Interviewer: An arginine sits on a loop near the tail of our target, an antitoxin from Actinomycetes, with a largely helical stretch of acidic and nonpolar residues leading up to it. Here are the sequences.

Target: MSTLPLAEVRANLSKLIEQAVRTHERIEVTRQGRRAAVILSAEDFDSIMETLAILSDQQLLRELRDAEAEADNGETYSLDEVTEEMRAAGRLPR

Starting minibinder: VSARARARFRRSAARRAARRERRRGEEIDPEDQRISPTLYRLATNAYEELRARGFDEEAEVVNRALLHPPDLKEAVRDAYAFLREDDEEER

Structure prediction before any mutation:
């Protein structure tokens, strides 16, 4: 996700929308150094909303928030550790 | 599972691939390459369940997402939605 201050977003809005539509990258807008808004393509928004409507399971949503908290606290595996575990399990992608 | 569910899963995977292509050549933040233990467990469970149901292509999509951590949460969310829709067809 690209993070840009509001003034830069205002100056480049058309270009940033074209970028979001083409690349599916989201744009985080900051105001006075704080997260204020997120811009994403309408197609990506609809896809997220459809996925959330399918997921009515509150337990999964809680676990996804727990994963975010783990990352915020630095309680994480490295990519090398995950890759080694996957290799040991016979799961290495080709 | 329905053709609609497969199409949604493939479109989402294609969007993640487009993001990875855009990021090619950008400097990688080492902190973006770390994976929460809970997210790893959720991804592994989804992979195993997709394989058990015969959705090998979809399971491989989940495994590839583990190699690209910034998009992993979205991939896990999409995999569980796919499994949920498959469950509802077999009720």

How should I read your answers?

Designer: Every structure and effect on binding is a computed estimate, and nothing is measured. Edits are always to the binder, and each variant is compared with the running best.

Interviewer: Does the variant with Q33Y, T38D and R84N bind better or worse than the starting design?

Designer: Worse, by prediction, and it has no reliable placement on the target. Originally, Gln33 pairs backbones with the target's Leu79, Thr38 hydrogen-bonds to its Glu70, and Arg84 touches its Ile54 and Ser56. Aspartate at 38 might be repelled by the target's Glu63 and Glu70, but the edits can't be separated.

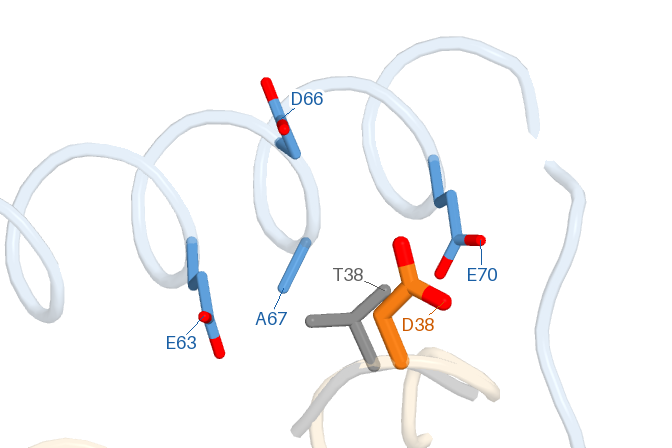
T38D near the target's Glu63, Asp66, Ala67 and Glu70, with the old side chain gray, the new one orange and target residues blue. The close-ups each come from a single predicted structure, whose polar contacts are dashed; some don't hold up in repeat predictions, and the text doesn't count them.

Interviewer: After T44D, does the binder attach better?

Designer: No, it is expected to attach about as before. A hydrogen bond and close contact with the target's Arg91 give way to a salt bridge, apparently an even trade. Thr44 stays.

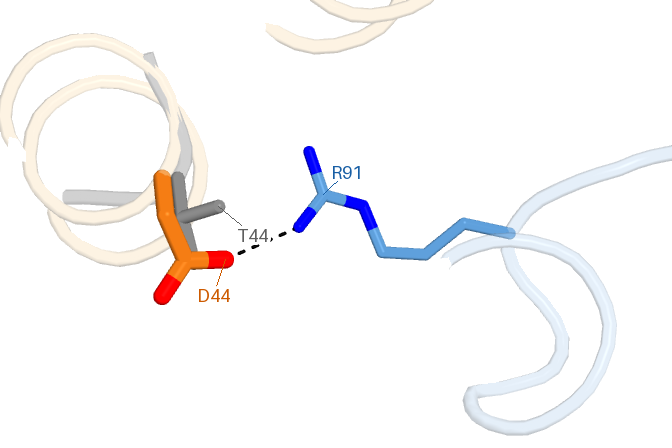
T44D beside the target's Arg91.

Interviewer: What's the effect of I35F?

Designer: Negative, in the prediction. Ile35 pairs its backbone with the target's Tyr77 and nestles against its Leu79 and Val82. With phenylalanine the complex is too uncertain to read, though the ring may be too bulky there.

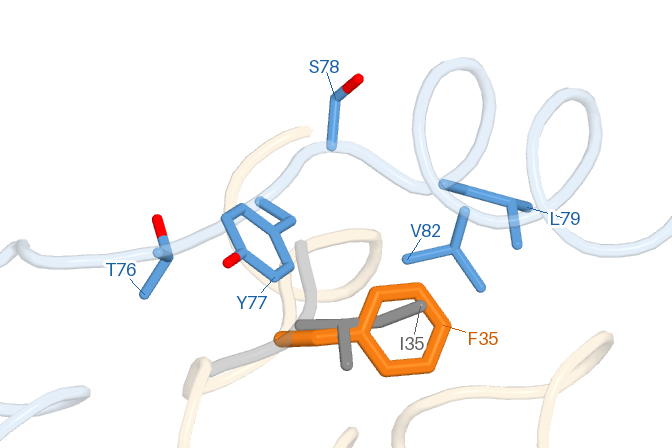
I35F by the target's Tyr77, Leu79 and Val82.

Interviewer: Y80R with A81R: better or worse?

Designer: Better; predicted binding improves, and this becomes the running best. In the binder's fourth helix, Arg80 keeps tyrosine's contact with the target's Leu60. Arg81 finds no lasting partner where alanine touched the target's Ile54 and Leu55, and the binder's Arg8 loses a salt bridge. The contacts don't explain the gain, though positive charge may suit this acidic surface.

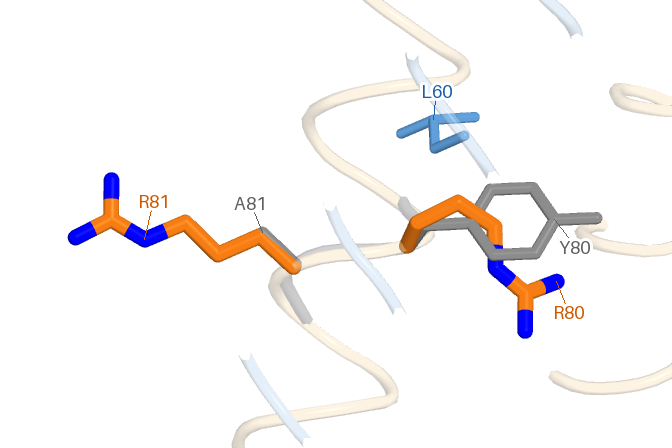
Y80R and A81R near the target's Leu60, with the old binder laid onto the new pose.

Interviewer: Does Y47F help it attach?

Designer: No, modelled binding is about the same. Either ring lies against the target's Arg91, so the hydroxyl seems dispensable. Tyr47 remains.

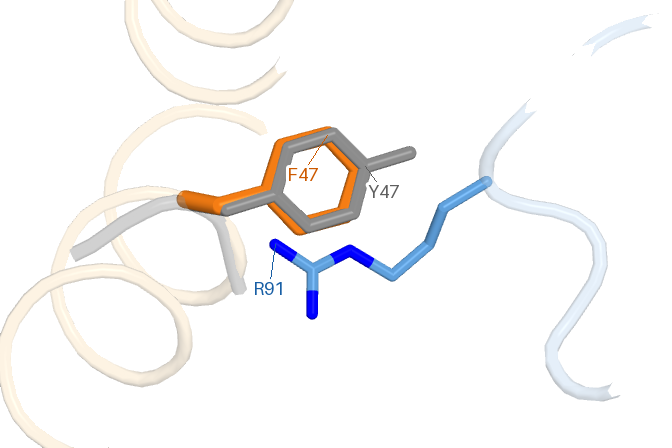
Y47F against the target's Arg91.

Interviewer: And the effect of S36L, L42E and L66A together?

Designer: Strongly negative, as computed, with no trustworthy arrangement of the chains. Leucine can't make Ser36's hydrogen bond to the target's Glu70, Glu42 puts an acid where leucine touched its Glu63, and Ala66 offers less to its Met86. Any of these could contribute.

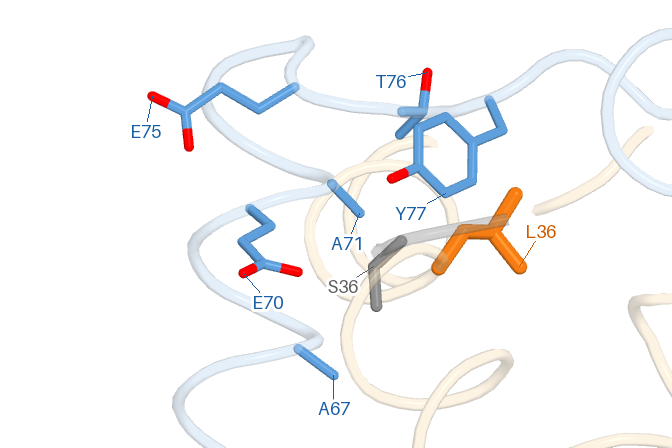
S36L near the target's Ala67, Glu70 and Tyr77, with the variant laid onto the earlier design's pose.

Interviewer: Would I expect better or worse binding from R84A?

Designer: Better, by prediction, so it is carried forward. Arg84 has a salt bridge to the target's Asp57, while alanine makes no regular contact. But the binder's Arg80 takes over that bridge, and its Leu42 and Arg77 reach the target's Leu60 and Leu64, respectively. Perhaps the shorter side chain lets the helix settle more snugly.

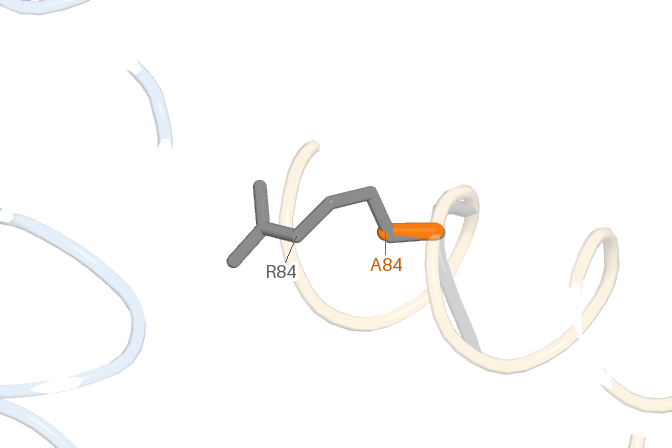
R84A, with the old binder laid onto the new pose and no target residue close enough to draw.

Interviewer: Does it attach better with D29N, L66P and R77I?

Designer: Yes, it is predicted to, and all three join the running best. Loop position 29 has no persistent target contact either way, and Pro66 touches the target's Met86 as leucine did. Ile77 keeps arginine's contacts with the target's Ile54 and Leu64 and adds Glu50. A nonpolar side chain plausibly suits that greasy patch, but no edit can take sole credit.

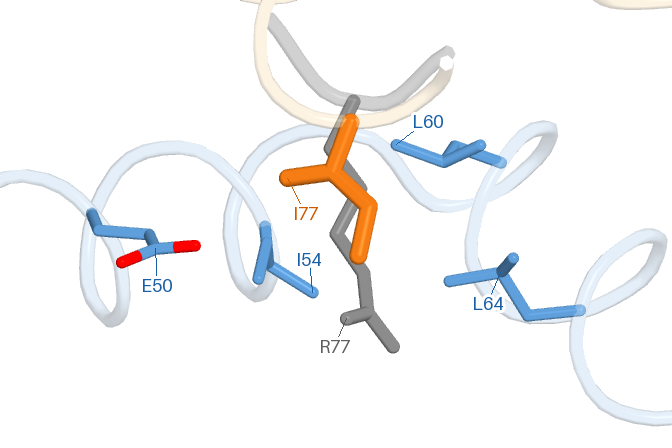
R77I among the target's Glu50, Ile54, Leu60 and Leu64.

Interviewer: What does I35F do on this background?

Designer: Its predicted effect is strongly negative. Phe35 keeps the backbone pairing, but leans on the target's Tyr77 and Val82 and loses Leu79. The binder's Leu39 and Arg80 also lose contacts. As it fares badly on both backgrounds, I infer that this pocket fits a compact, branched side chain better than a ring.

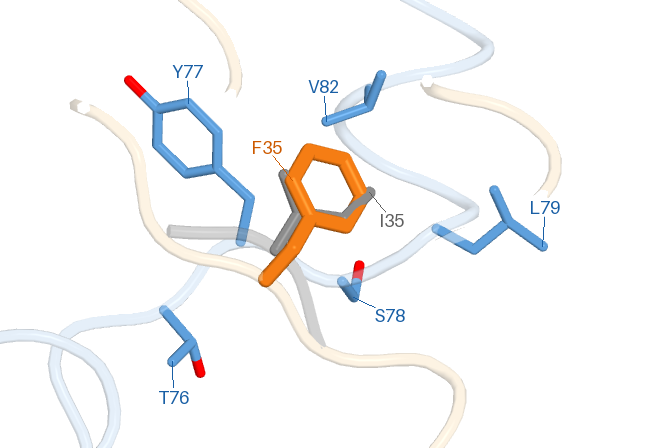
I35F among the target's Tyr77, Leu79 and Val82.

Interviewer: R34Y, R80Y and R81D: better or worse?

Designer: Worse; predicted binding drops. Tyr34 still rests on the target's Thr76 and Ser78, but lacks arginine's hydrogen bonds to Thr76. Tyr80 gives up the bridge to the target's Asp57, and Asp81 loses the contacts Arg81 now makes with its Glu50 and Ala53. Removing positive charge may also hurt against an acidic partner.

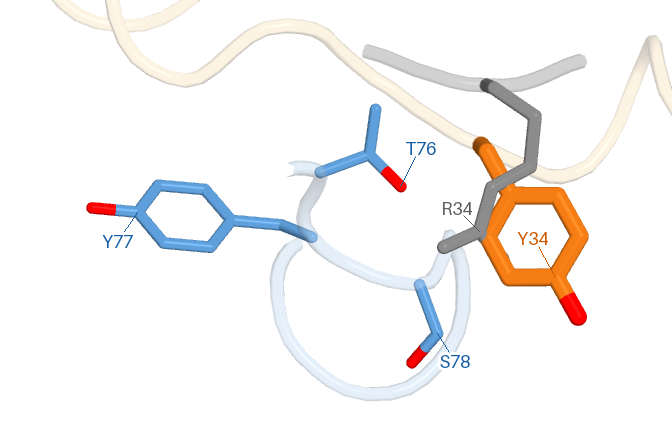
R34Y beside the target's Thr76, Tyr77 and Ser78.

Interviewer: Does it attach better after T38F, R41P and D78E?

Designer: No, far less well by prediction, with no dependable docking. Phe38 lacks threonine's hydroxyl for the target's Glu70. Pro41 can't form arginine's salt bridge with its Glu63 and may distort the binder's second helix. Glu78 retains a negative charge that already lies near the target's Glu50. The blame can't be divided.

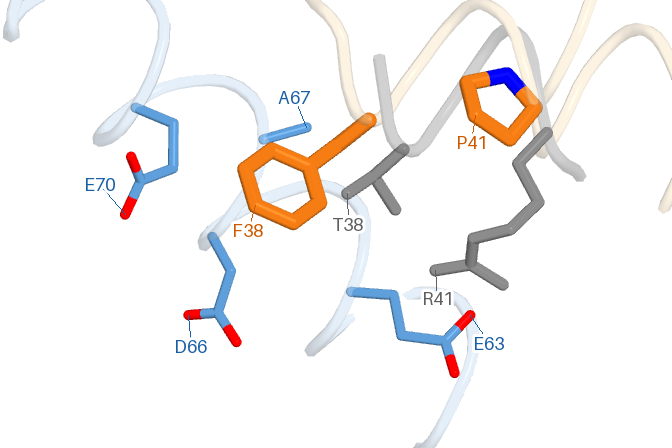
T38F and R41P facing the target's Glu63, Asp66, Ala67 and Glu70.

Interviewer: What's the effect of P37R?

Designer: Strongly negative, in the model. Pro37 starts the second helix, against the target's Glu70 and Tyr77. Arginine adds backbone hydrogen bonds to the target's Glu70 and Glu75, yet the binder's Ser36 loses its bond to Glu70, and its Leu39 and Pro66 lose contacts. Proline's rigidity probably helps hold this junction in place.

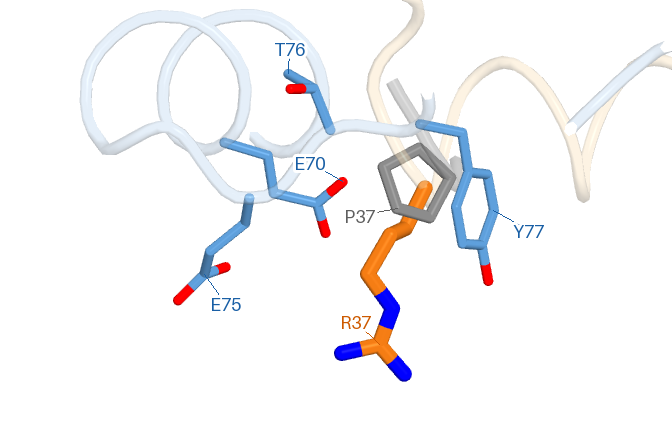
P37R near the target's Glu70, Glu75 and Tyr77.

Interviewer: Is R80K better or worse?

Designer: Neither; predicted binding is about the same, and Arg80 stays. Lysine still touches the target's Leu60 but drops the salt bridge to Asp57. That bridge seems nonessential, at least with a long, positive side chain in place.

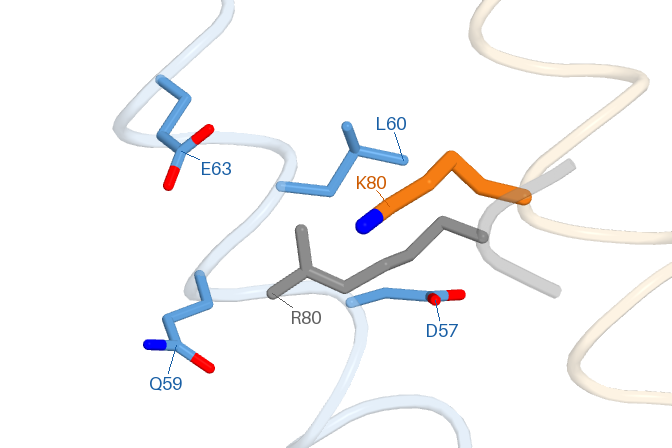
R80K near the target's Asp57 and Leu60.

Interviewer: Does N63L make it attach better?

Designer: No, it is predicted to attach much less well. Asn63, in the third helix, hydrogen-bonds to both the backbone and side chain of the target's Arg91. Leucine touches the target's Met86 instead, and the binder's Thr44 also loses its bond to Arg91. This polar network appears to anchor the target's tail.

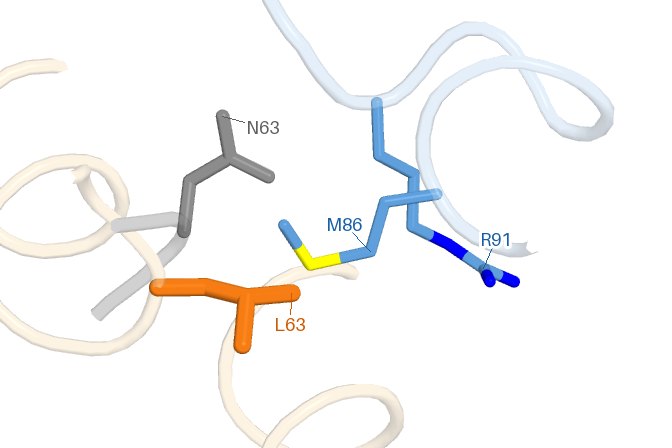
N63L by the target's Met86 and Arg91.

Interviewer: What's the effect of P37Y, L39I and P69S?

Designer: Negative, as predicted. Tyr37 gains backbone bonds to the target's Glu70 and Glu75, Ile39 touches its Ala67 as leucine did, and Ser69 loses proline's contact with its Leu79. That fits a preference for Pro37, although the loss at 69 could matter too.

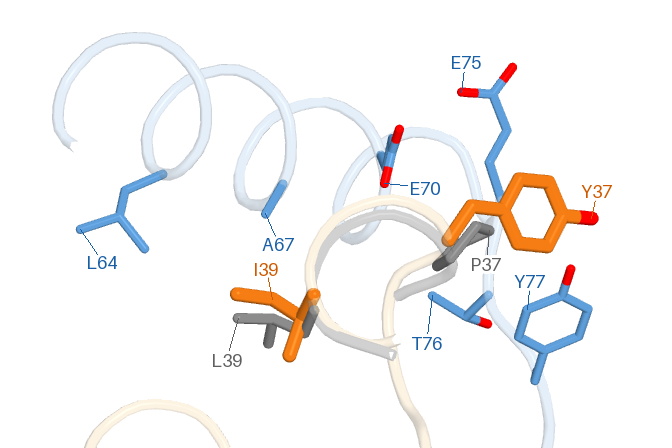
P37Y and L39I near the target's Ala67, Glu70, Glu75 and Tyr77.

Interviewer: R11Q, R34V and P37D: better or worse?

Designer: Far worse, by prediction. Gln11, in the first helix, loses a salt bridge to the target's Asp46, and Val34 loses the hydrogen bonds to its Thr76. Asp37 gains a bond to the target's Tyr77 but brings negative charge close to its Glu70, to which the binder's Ser36 no longer bonds. Each edit has a plausible cost.

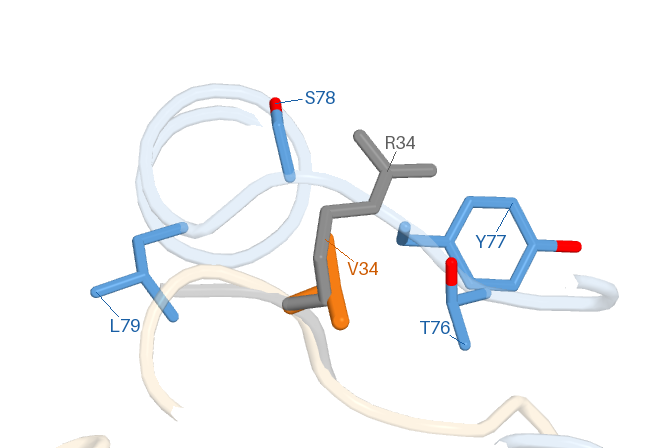
R34V beside the target's Thr76, Tyr77 and Ser78.

Interviewer: Does it attach better with T44D, L67T and I77A?

Designer: No, less well in the prediction. Asp44 again bridges to the target's Arg91, and Thr67 touches its Leu92 as leucine did. Ala77 keeps the target's Ile54 but no longer reaches Glu50 or Leu64. Since T44D alone is neutral on an earlier background, I suspect the smaller side chains at 67 and 77.

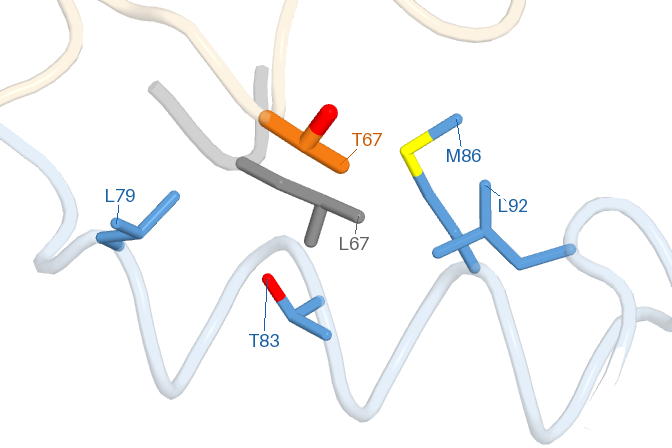
L67T near the target's Leu79, Met86 and Leu92.

Interviewer: What's the effect of P66H with R80Y?

Designer: Negative, as modelled. His66 keeps the target's Met86 and adds Val82, while Tyr80 keeps its Leu60 but not Asp57. The binder's Ile35 also loses the target's Leu79. Crowding by histidine or lost charge at 80 could be responsible.

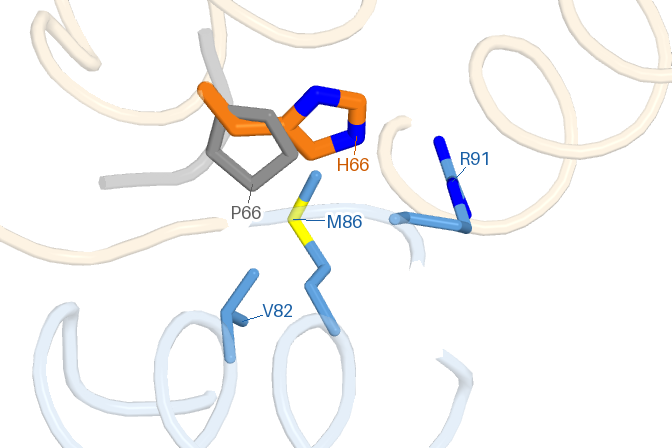
P66H near the target's Val82, Met86 and Arg91.

Interviewer: R34K with R80W: better or worse?

Designer: Much worse, by prediction. Lys34 keeps the charge but loses the hydrogen bonds to the target's Thr76 and the contact with Ser78. Trp80 touches the target's Leu60 without bridging to Asp57. Arginine's hydrogen bonding at 34 may matter, but that position is never edited alone.

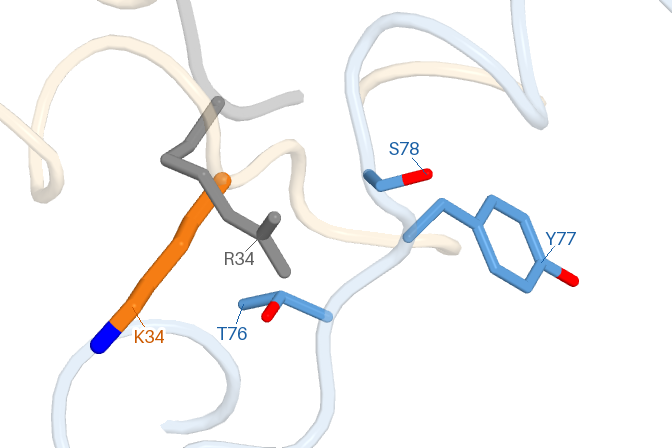
R34K beside the target's Thr76, Tyr77 and Ser78.

Interviewer: Which design comes out best overall?

Designer: The one carrying D29N, L66P, R77I, Y80R, A81R and R84A. It is predicted to bind far better than the start, with a confidently modelled interface.

Final design: VSARARARFRRSAARRAARRERRRGEEINPEDQRISPTLYRLATNAYEELRARGFDEEAEVVNRAPLHPPDLKEAVIDARRFLAEDDEEER

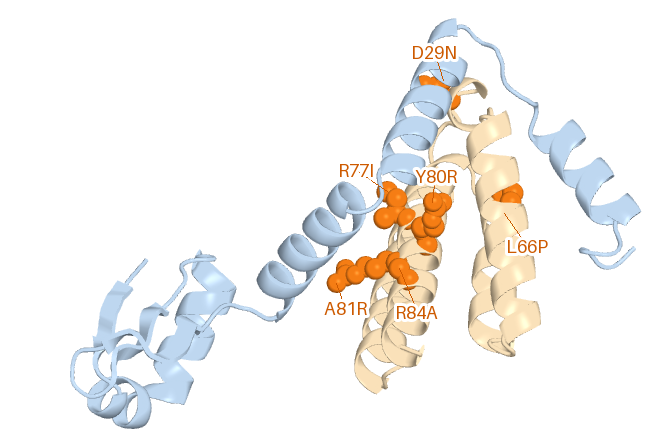
The whole final complex, with the target pale blue, the binder pale orange and side chains that differ from the start as orange spheres.

Interviewer: So what does this target want from a binder?

Designer: The predictions favor a loop that pairs backbones with the target's Tyr77 and Leu79, with compact, nonpolar Ile35 followed by rigid Pro37. They also favor Asn63 hydrogen-bonding to the target's Arg91. Single edits support those three positions, and show that 44 tolerates threonine or aspartate and 47 tyrosine or phenylalanine.

Combined edits suggest, less firmly, keeping Arg34 for the target's Thr76, small hydroxyl side chains at 36 and 38 for its Glu70, and Arg41 for its Glu63. On the fourth helix, the favored pattern is isoleucine at 77 against the target's Ile54 and Leu64, arginine or lysine at 80, arginine at 81 and a small residue at 84.

The predictions argue against a ring at 35, replacing Pro37, a greasy residue at 63 and, more tentatively, new acids facing the target's glutamates. Extra contacts at an edited position are a poor guide when others are lost around it.